Biochemist: How does an antibody grip a site where exposed hydrophobic side chains lie among arginines and a lysine? The target is a Synechococcus filamentous hemagglutinin N-terminal domain-containing protein, and the binder is an Fv.

Target: MHAQVVGSSGARNLSTQVGGTSSDAVITGGTQRGNKLFHSFSRFDIAPGSSAVFDGSGTNGVGMIFGRIETGPSKLAGPLGGRNWGGASPALMLMNPFGF

Starting Fv: VH: QVQLTESGPGLVAPSQSLSITCTVSGFSLIYDELHWVRQPPGKGLEWLVVIYEMDFKDYNSALKSRLSISKDNSKSQVFLKMNSLQTDDTAMYYCARDFELDYWGQGTTLTVSS VL: DIELTQSPATLSVTPGDSVSLSCRASQSVGKDLHWYQQKSHESPRLLIKYVSESESGIPSRFSGSGSGTDFTLSINSVETEDFGMYFCQQDGSDAYTFGGGTKLEIK

This is the structural model for those sequences.
């Protein structure tokens, strides 16, 4: 069971960091502008039994999270959520022009 | 090759509205941020507005009530509208890409005069 | 809004001189500070991003330094093509702002 969450490299990486385990991806970093936090991924897939989590440790004042998926379609067959946002509940918006 | 090109009316009377277009090539408007920045003759640069993905926007707070921005991803175009023009809105208007403003258009001149 | 103050307003130099241009922010912008060059009748050109990261194709004689509120653009051995306006810009908040610019001109 694998989460295939891979941050973009090169000029479009937006400082997105992906850690955790192969089954349970943890997303940190990104590029913040005001209350908006931007992430960029080359791949974003969650197999059944796997998960992905956007971790807010070290951020402040985030109200919206944007995820750009740049190279192929995504299958989201497991939990996707957030942790460590204090009392905030940022809106999460994933965009994949290749489809879900 | 990244290119941005502004087009607009050139001359507009006071109290009227401006509509200008930024046409882009070499990148997709789906992801990349697009800004409008203006420069009055002989003066510095003033940021106006940015449009992000999913049509989220941030505005220069002093001008927000007069500005609107929209885009058409299929035409690779971003549109700026500014209402209630005054003579001090006379400037060169630029569009620019991304957070770091790494690519700029050549600019289009707007003159607001009776 | 964060105000950026550039000094001096004008620098008159001879080609071959080394110069420093100052940009000061009214409150901390961290490392969210960028530098642009604008020659007469041209669009601005990004030189340095995030204080010290050179944009692709920019000559090595340009460098940036600083943090927080106090930033410097340095030009080692000014060439004739370097004369023009230089702007700093911050995006560490919701509102993007530019400094008033420094004119680099031939003595």
């Amino acid at each position: 069971m694998h989460a295939q969450v891979v941050g973009s490299s090169g000029a479009r990486n937006l400082s997105t960091q992906v850690g955790g385990t192969s089954s349970d991806a943890v997303i940190t970093g990104g590029t913040q502008r005001g209350n908006k936090l931007f992430h960029s991924f080359s791949r974003f897939d969650i197999a059944p039994g796997s998960s992905a989590v956007f971790d807010g440790s070290g951020t402040n004042g985030v109200g919206m999270i944007f995820g750009r998926i740049e190279t192929g379609p995504s299958k989201l067959a497991g939990p996707l959520g957030g942790r460590n946002w204090g009392g905030a509940s940022p809106a999460l918006m994933l965009m994949n022009p290749f489809g879900f | 090759q990244v290119q941005l090109t502004e087009s607009g009316p050139g001359l507009v009377a006071p109290s009227q509205s401006l509509s200008i277009t930024c046409t882009v090539s070499g990148f997709s408007l789906i992801y990349d941020e697009l800004h409008w920045v203006r420069q009055p003759p002989g003066k510095g640069l003033e940021w106006l507005v940015v449009i992000y993905e999913m049509d989220f926007k941030d505005y220069n707070s002093a001008l927000k009530s007069r500005l609107s921005i929209s885009k058409d991803n299929s035409k690779s175009q971003v549109f700026l509208k500014m209402n209630s023009l005054q003579t001090d809105d006379t400037a060169m208007y630029y569009c620019a890409r991304d957070f770091e403003l790494d690519y700029w258009g050549q600019g289009t001149t707007l003159t607001v005069s009776s | 809004d964060i105000e950026l103050t550039q000094s001096p307003a004008t620098l008159s130099v001879t080609p071959g001189d080394s110069v420093s241009l100052s940009c000061r922010a009214s409150q901390s912008v961290g490392k969210d500070l960028h530098w642009y060059q604008q020659k007469s009748h041209e669009s601005p050109r990004l030189l340095i991003k995030y204080v010290s990261e050179s944009e692709s194709g920019i000559p090595s004689r340009f460098s940036g330094s600083g943090s927080g509120t106090d930033f410097t653009l340095s030009i080692n051995s000014v060439e004739t093509e370097d004369f023009g306006m230089y702007f700093c810009q911050q995006d560490g908040s919701d509102a993007y702002t530019f400094g008033g610019g420094t004119k680099l001109e031939i003595k």

Structural biologist: It faces a mostly strand-built surface, with F38, F66 and M95 near R33, K36 and R68. All structures and binding outcomes here are computed, not measured. Numbering is sequential along each chain, and binder residues are marked heavy or light.

Biochemist: Suppose I claim that heavy Y31V, in CDR-H1, improves on the start. Do you agree?

Structural biologist: No, it is predicted to bind worse. The tyrosine packs against target R68, E70, M95 and P97 and hydrogen-bonds to the I69 backbone. Valine probably cannot span that surface, though this variant has no reliable pose to inspect.

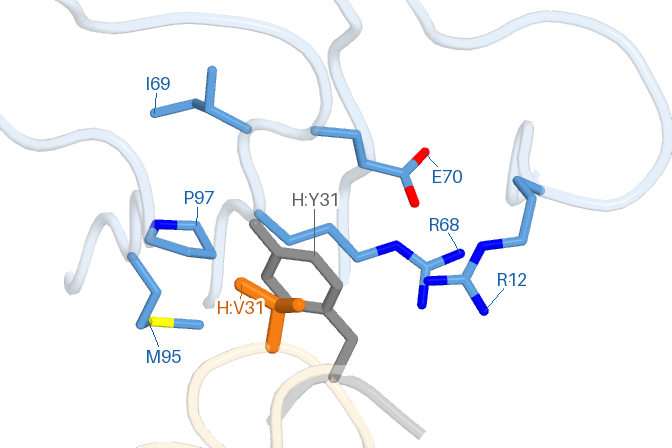
Heavy Y31V near target R68, E70, M95 and P97, with the old side chain gray, the new one orange and target residues blue. These views use one predicted model apiece and draw its polar contacts as dashes; only those that persist from model to model count as bonds in the text.

Biochemist: Would heavy E53F, in CDR-H2, tighten or loosen the grip?

Structural biologist: Tighten it, by prediction. Phenylalanine gives up the salt bridge to target R68, keeps the packing against F38, F66, R68 and M95, and adds G67. This largely nonpolar patch seems to prefer a ring to a carboxylate. Heavy D32 picks up a bridge to R68, although heavy Y31 loses its I69 bond. We carry the change forward.

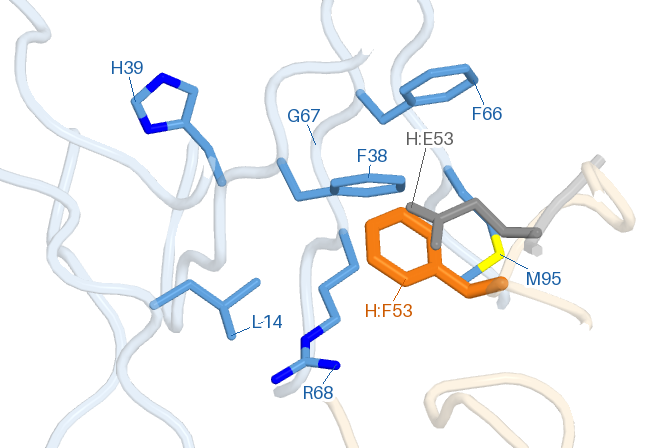
Heavy E53F among target F38, F66, G67, R68 and M95.

Biochemist: Does heavy I30Y give the target a stronger partner than the best design so far?

Structural biologist: No, a weaker one in the model. Isoleucine touches target M95 and P97, while tyrosine keeps only P97, perhaps fitting this edge less snugly. Light Y50 also loses its hydrogen bond to target R33.

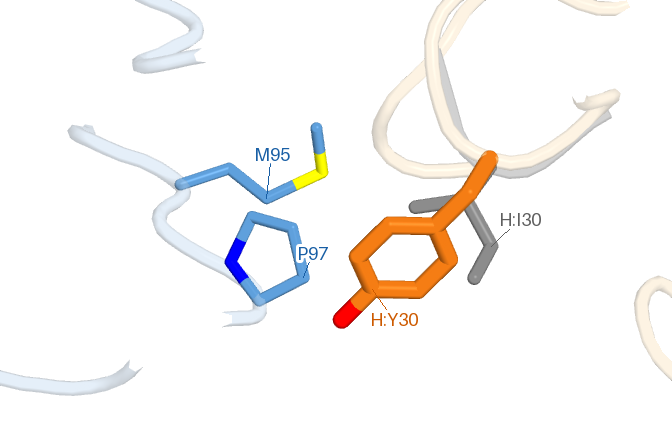
Heavy I30Y beside target M95 and P97.

Biochemist: Characterise the outcome of heavy F53Y.

Structural biologist: Predicted binding is essentially unchanged. The ring packs as before, and tyrosine adds hydrogen bonds to the backbone of target H39 and F66. Those may only repay the cost of taking a hydroxyl out of water. Phenylalanine stays.

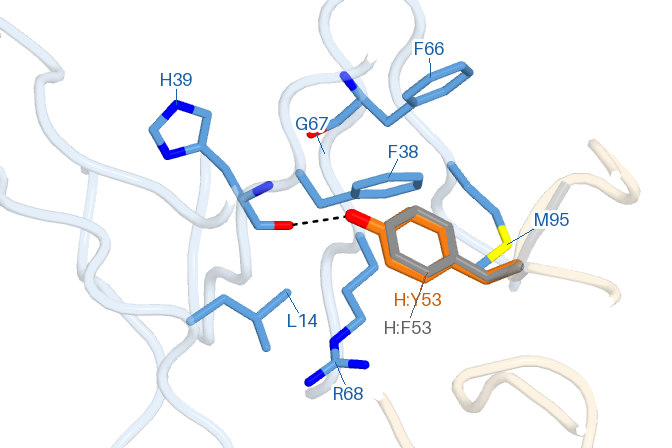
Heavy F53Y with target F38, H39, F66 and R68.

Biochemist: How does light D94H, in CDR-L3, alter the interaction?

Structural biologist: It leaves the modelled interaction about the same. Aspartate only grazes target R33 and G34, and histidine only G34, so little seems at stake. We keep aspartate.

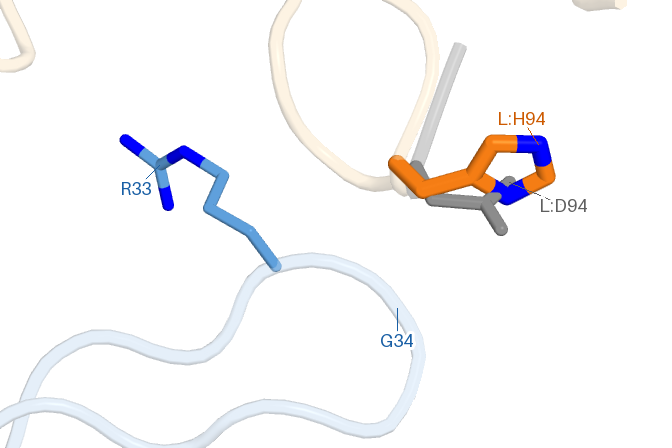
Light D94H near target R33 and G34.

Biochemist: How does heavy F56V affect the favourability of binding?

Structural biologist: It goes up sharply in the prediction. Phenylalanine lies against target M64, F66 and M93, whereas valine sits against K36 and F66. The smaller side chain may let CDR-H2 settle better, though the contacts alone don't explain so large a gain. This becomes the best design so far.

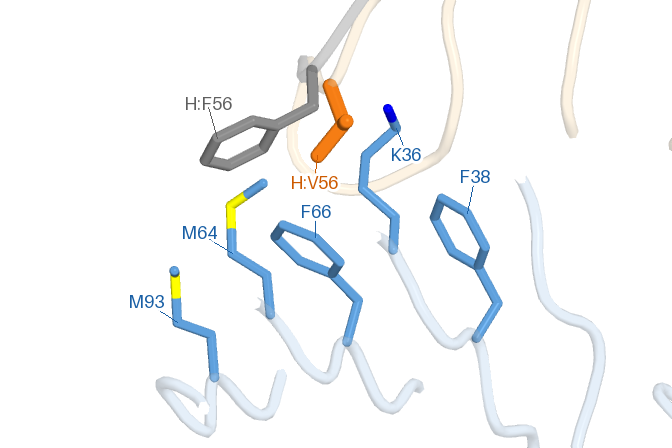
Heavy F56V with target K36, M64, F66 and M93.

Biochemist: Take the claim that heavy Y31P with heavy F99Y makes a better binder. Agree or disagree?

Structural biologist: Disagree; it is predicted to bind far worse, and no trustworthy pose emerges. Proline removes the ring lying against target E70, M95 and P97 and restricts the backbone where it bonds to R68. Tyrosine adds a hydroxyl to a packed CDR-H3 ring. This variant cannot separate their effects.

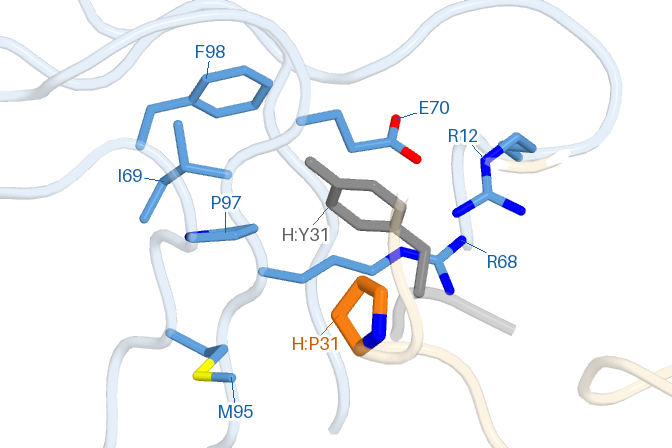
Heavy Y31P near target R68, E70, M95 and P97.

Biochemist: Would heavy F99Y alone tighten or loosen the grip?

Structural biologist: Loosen it greatly, the model says. Both rings contact target L14, T31, R33 and F38, so the contacts don't reveal why. Possibly the hydroxyl is buried without a partner. This change could account for the previous loss, leaving proline's share unknown.

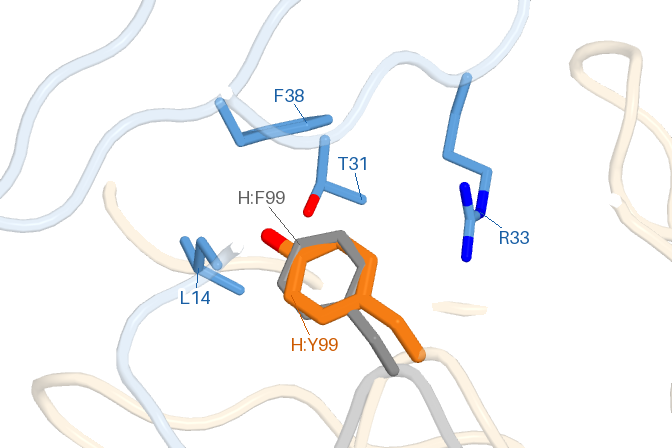
Heavy F99Y among target L14, T31, R33 and F38.

Biochemist: Does heavy F53W make a stronger partner?

Structural biologist: No, a much weaker one by prediction. Tryptophan keeps the ring's contacts and reaches target L14, but heavy E33 loses its bridge to R68, and heavy Y31 and light D91 lose hydrogen bonds. I infer that the extra bulk displaces its neighbours.

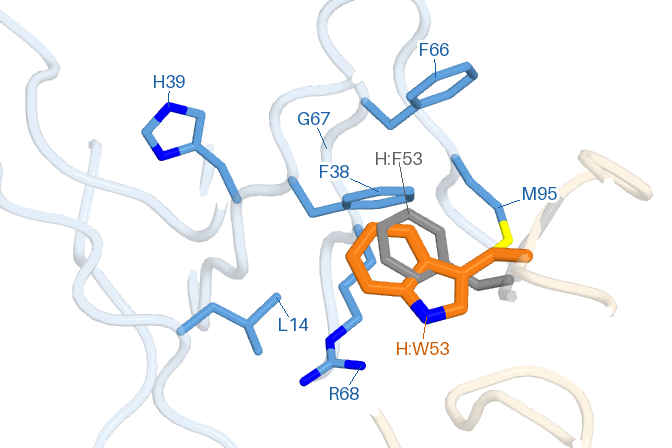
Heavy F53W with target L14, F38, F66 and R68.

Biochemist: What is the outcome of heavy Y52I together with light D94Q?

Structural biologist: Severely impaired binding, as computed. Isoleucine still touches target F38, as tyrosine does, and glutamine skims R33, G34 and K36, as aspartate does. Since light 94 tolerates histidine, I suspect the lost aromatic ring, but neither change is isolated.

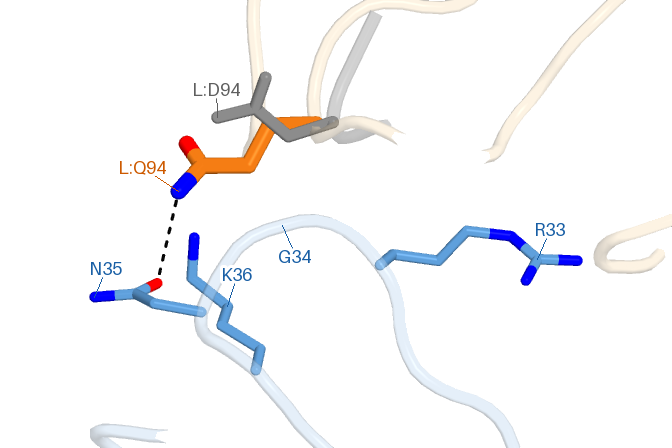
Light D94Q near target R33, G34 and K36.

Biochemist: State how heavy F53L alters the interaction.

Structural biologist: The predicted interaction is diminished. Leucine retains target F38, F66, R68 and M95 but misses G67, and heavy M54 loses contact with L94. Hydrophobicity alone seems insufficient without the flat ring.

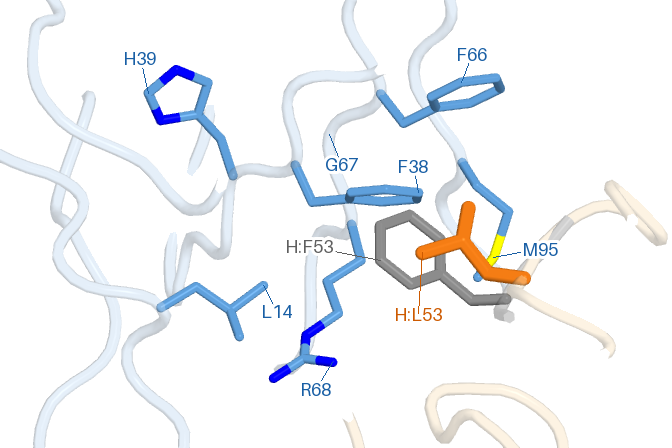
Heavy F53L among target F38, F66, G67 and M95.

Biochemist: What does heavy F53R do to the favourability of binding?

Structural biologist: It falls steeply in the model. Of the ring's partners, arginine keeps only target F38, and the bridge from heavy E33 to R68 disappears. A positive charge probably suits neither the nonpolar patch nor nearby R68.

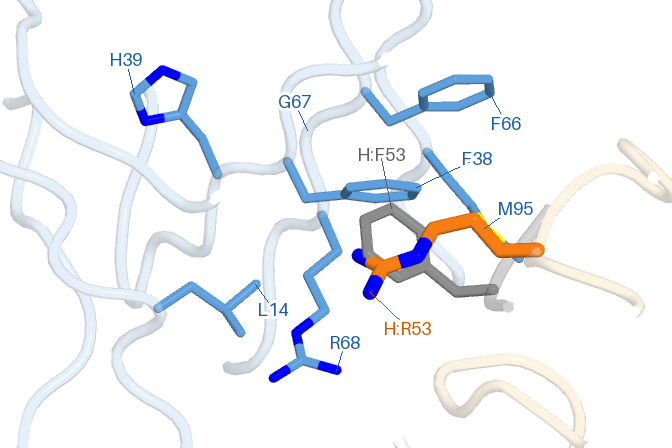
Heavy F53R with target F38, F66 and R68.

Biochemist: Would you agree that light D94S beats the best design so far?

Structural biologist: No, predicted binding is about equal. Serine brushes target R33 and G34 and drops aspartate's faint contact with K36, again suggesting a tolerant position. Aspartate stays.

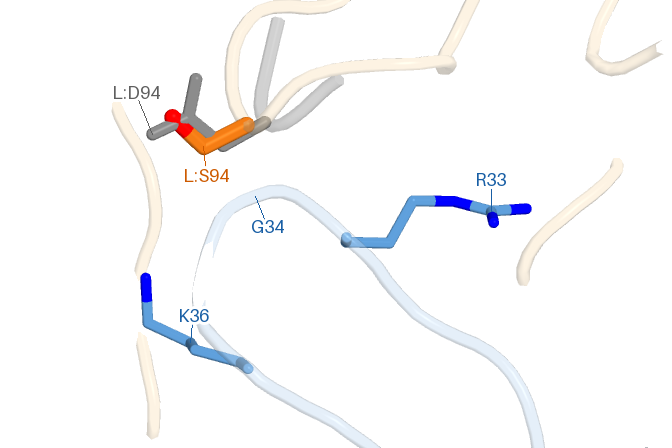
Light D94S near target R33, G34 and K36.

Biochemist: Would heavy D32W with heavy E33Q tighten or loosen the grip?

Structural biologist: Neither, likely, going by the prediction. Salt bridges to target R12 and R68 go: tryptophan packs against R12 instead, and glutamine hardly reaches R68. New packing may offset the lost charges, or the bridges may be worth little. Neither change is kept.

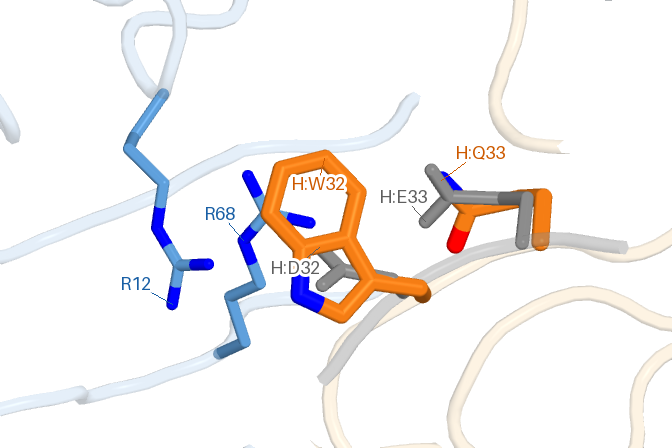
Heavy D32W and E33Q beside target R12 and R68.

Biochemist: Does heavy D32G with light S93T give a stronger partner?

Structural biologist: Yes, a stronger one in the model. Glycine surrenders the bridge to target R12, but heavy E33 forms one and heavy D98 packs against that arginine, despite the like charge of heavy R97 nearby. Threonine, like serine, only grazes target R33 and G34. Glycine may make room around R12, but the credit belongs to the pair, and both carry forward.

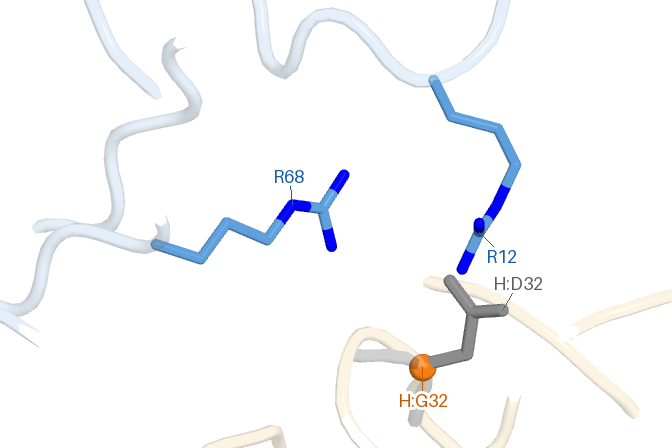
Heavy D32G near target R12 and R68.

Biochemist: Characterise the outcome of heavy F53N.

Structural biologist: Predicted binding is heavily impaired. Asparagine holds only target M95, losing F38, F66, G67 and R68. It appears too small and polar to cover the patch.

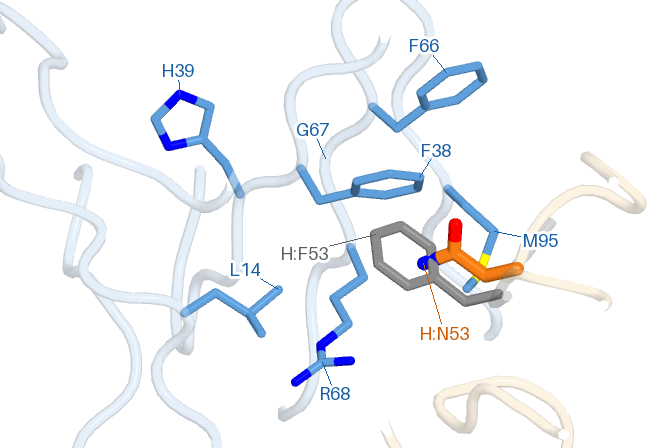
Heavy F53N with target F38, F66, R68 and M95.

Biochemist: How does light S54L, in CDR-L2, alter the interaction?

Structural biologist: It leaves the computed interaction essentially unaltered, presumably because neither side chain makes steady contact with the target. Serine stays.

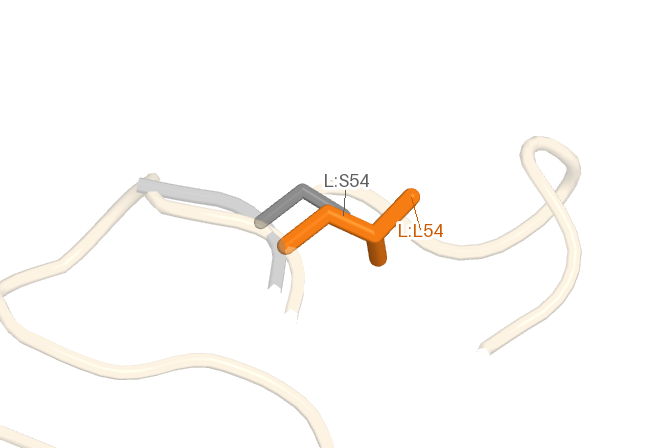
Light S54L, with no target residue close enough to be drawn.

Biochemist: How do heavy F53E and light D94T together affect favourability?

Structural biologist: It goes far down in the prediction. Glutamate regains its bridge to target R68 but loses F38 and G67. Threonine loses the bridge to K36 that light D94 makes in the best design so far. The earlier results at heavy 53 point to the missing ring, though both changes may contribute.

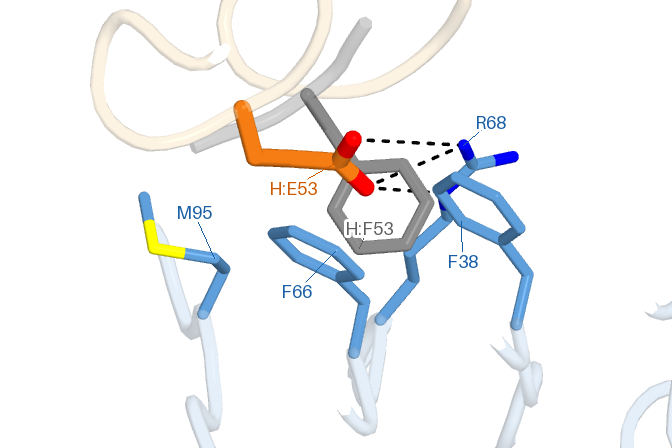
Heavy F53E with target F38, F66, R68 and M95, the old binder laid onto the new pose.

Biochemist: Which design is best overall?

Structural biologist: The one with heavy D32G, E53F and F56V and light S93T. It is predicted to bind far better than the start, with a confidently modelled interface.

Its sequence: VH: QVQLTESGPGLVAPSQSLSITCTVSGFSLIYGELHWVRQPPGKGLEWLVVIYFMDVKDYNSALKSRLSISKDNSKSQVFLKMNSLQTDDTAMYYCARDFELDYWGQGTTLTVSS VL: DIELTQSPATLSVTPGDSVSLSCRASQSVGKDLHWYQQKSHESPRLLIKYVSESESGIPSRFSGSGSGTDFTLSINSVETEDFGMYFCQQDGTDAYTFGGGTKLEIK

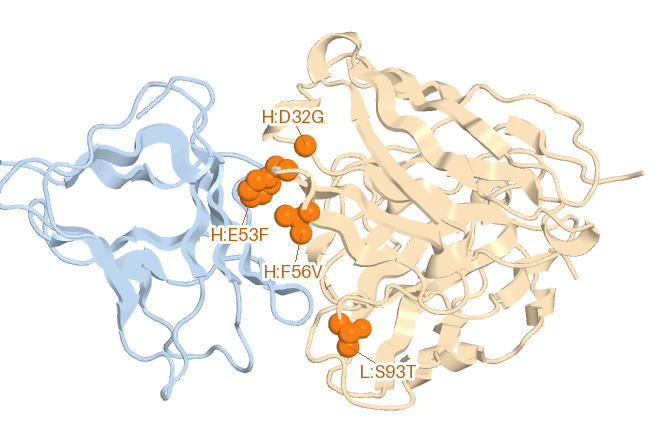
The whole final complex, with the target pale blue, the binder pale orange and side chains that differ from the start as orange spheres.

Biochemist: So what does this target want from a binder?

Structural biologist: The predictions favor aromatic rings of the right size. Heavy 53 wants phenylalanine or tyrosine against target F38, F66, R68 and M95. Heavy 99 wants phenylalanine against L14, T31, R33 and F38, and heavy 31 favors tyrosine along R68, E70, M95 and P97. Beside them, keep heavy I30, the compact heavy V56, probably heavy Y52, and heavy G32 paired with light T93.

Around that core, acids meet the target's positive charges: heavy E33 and D98 at R12, heavy E33 at R68, heavy D58 at K36 and light D91 at R33. Not every bridge appears essential, and light 54 and 94 offer little predicted gain. The models argue against tryptophan, leucine, asparagine or the charged residues tried at heavy 53, against a large ring at heavy 30 or 56, and against a hydroxyl on heavy F99.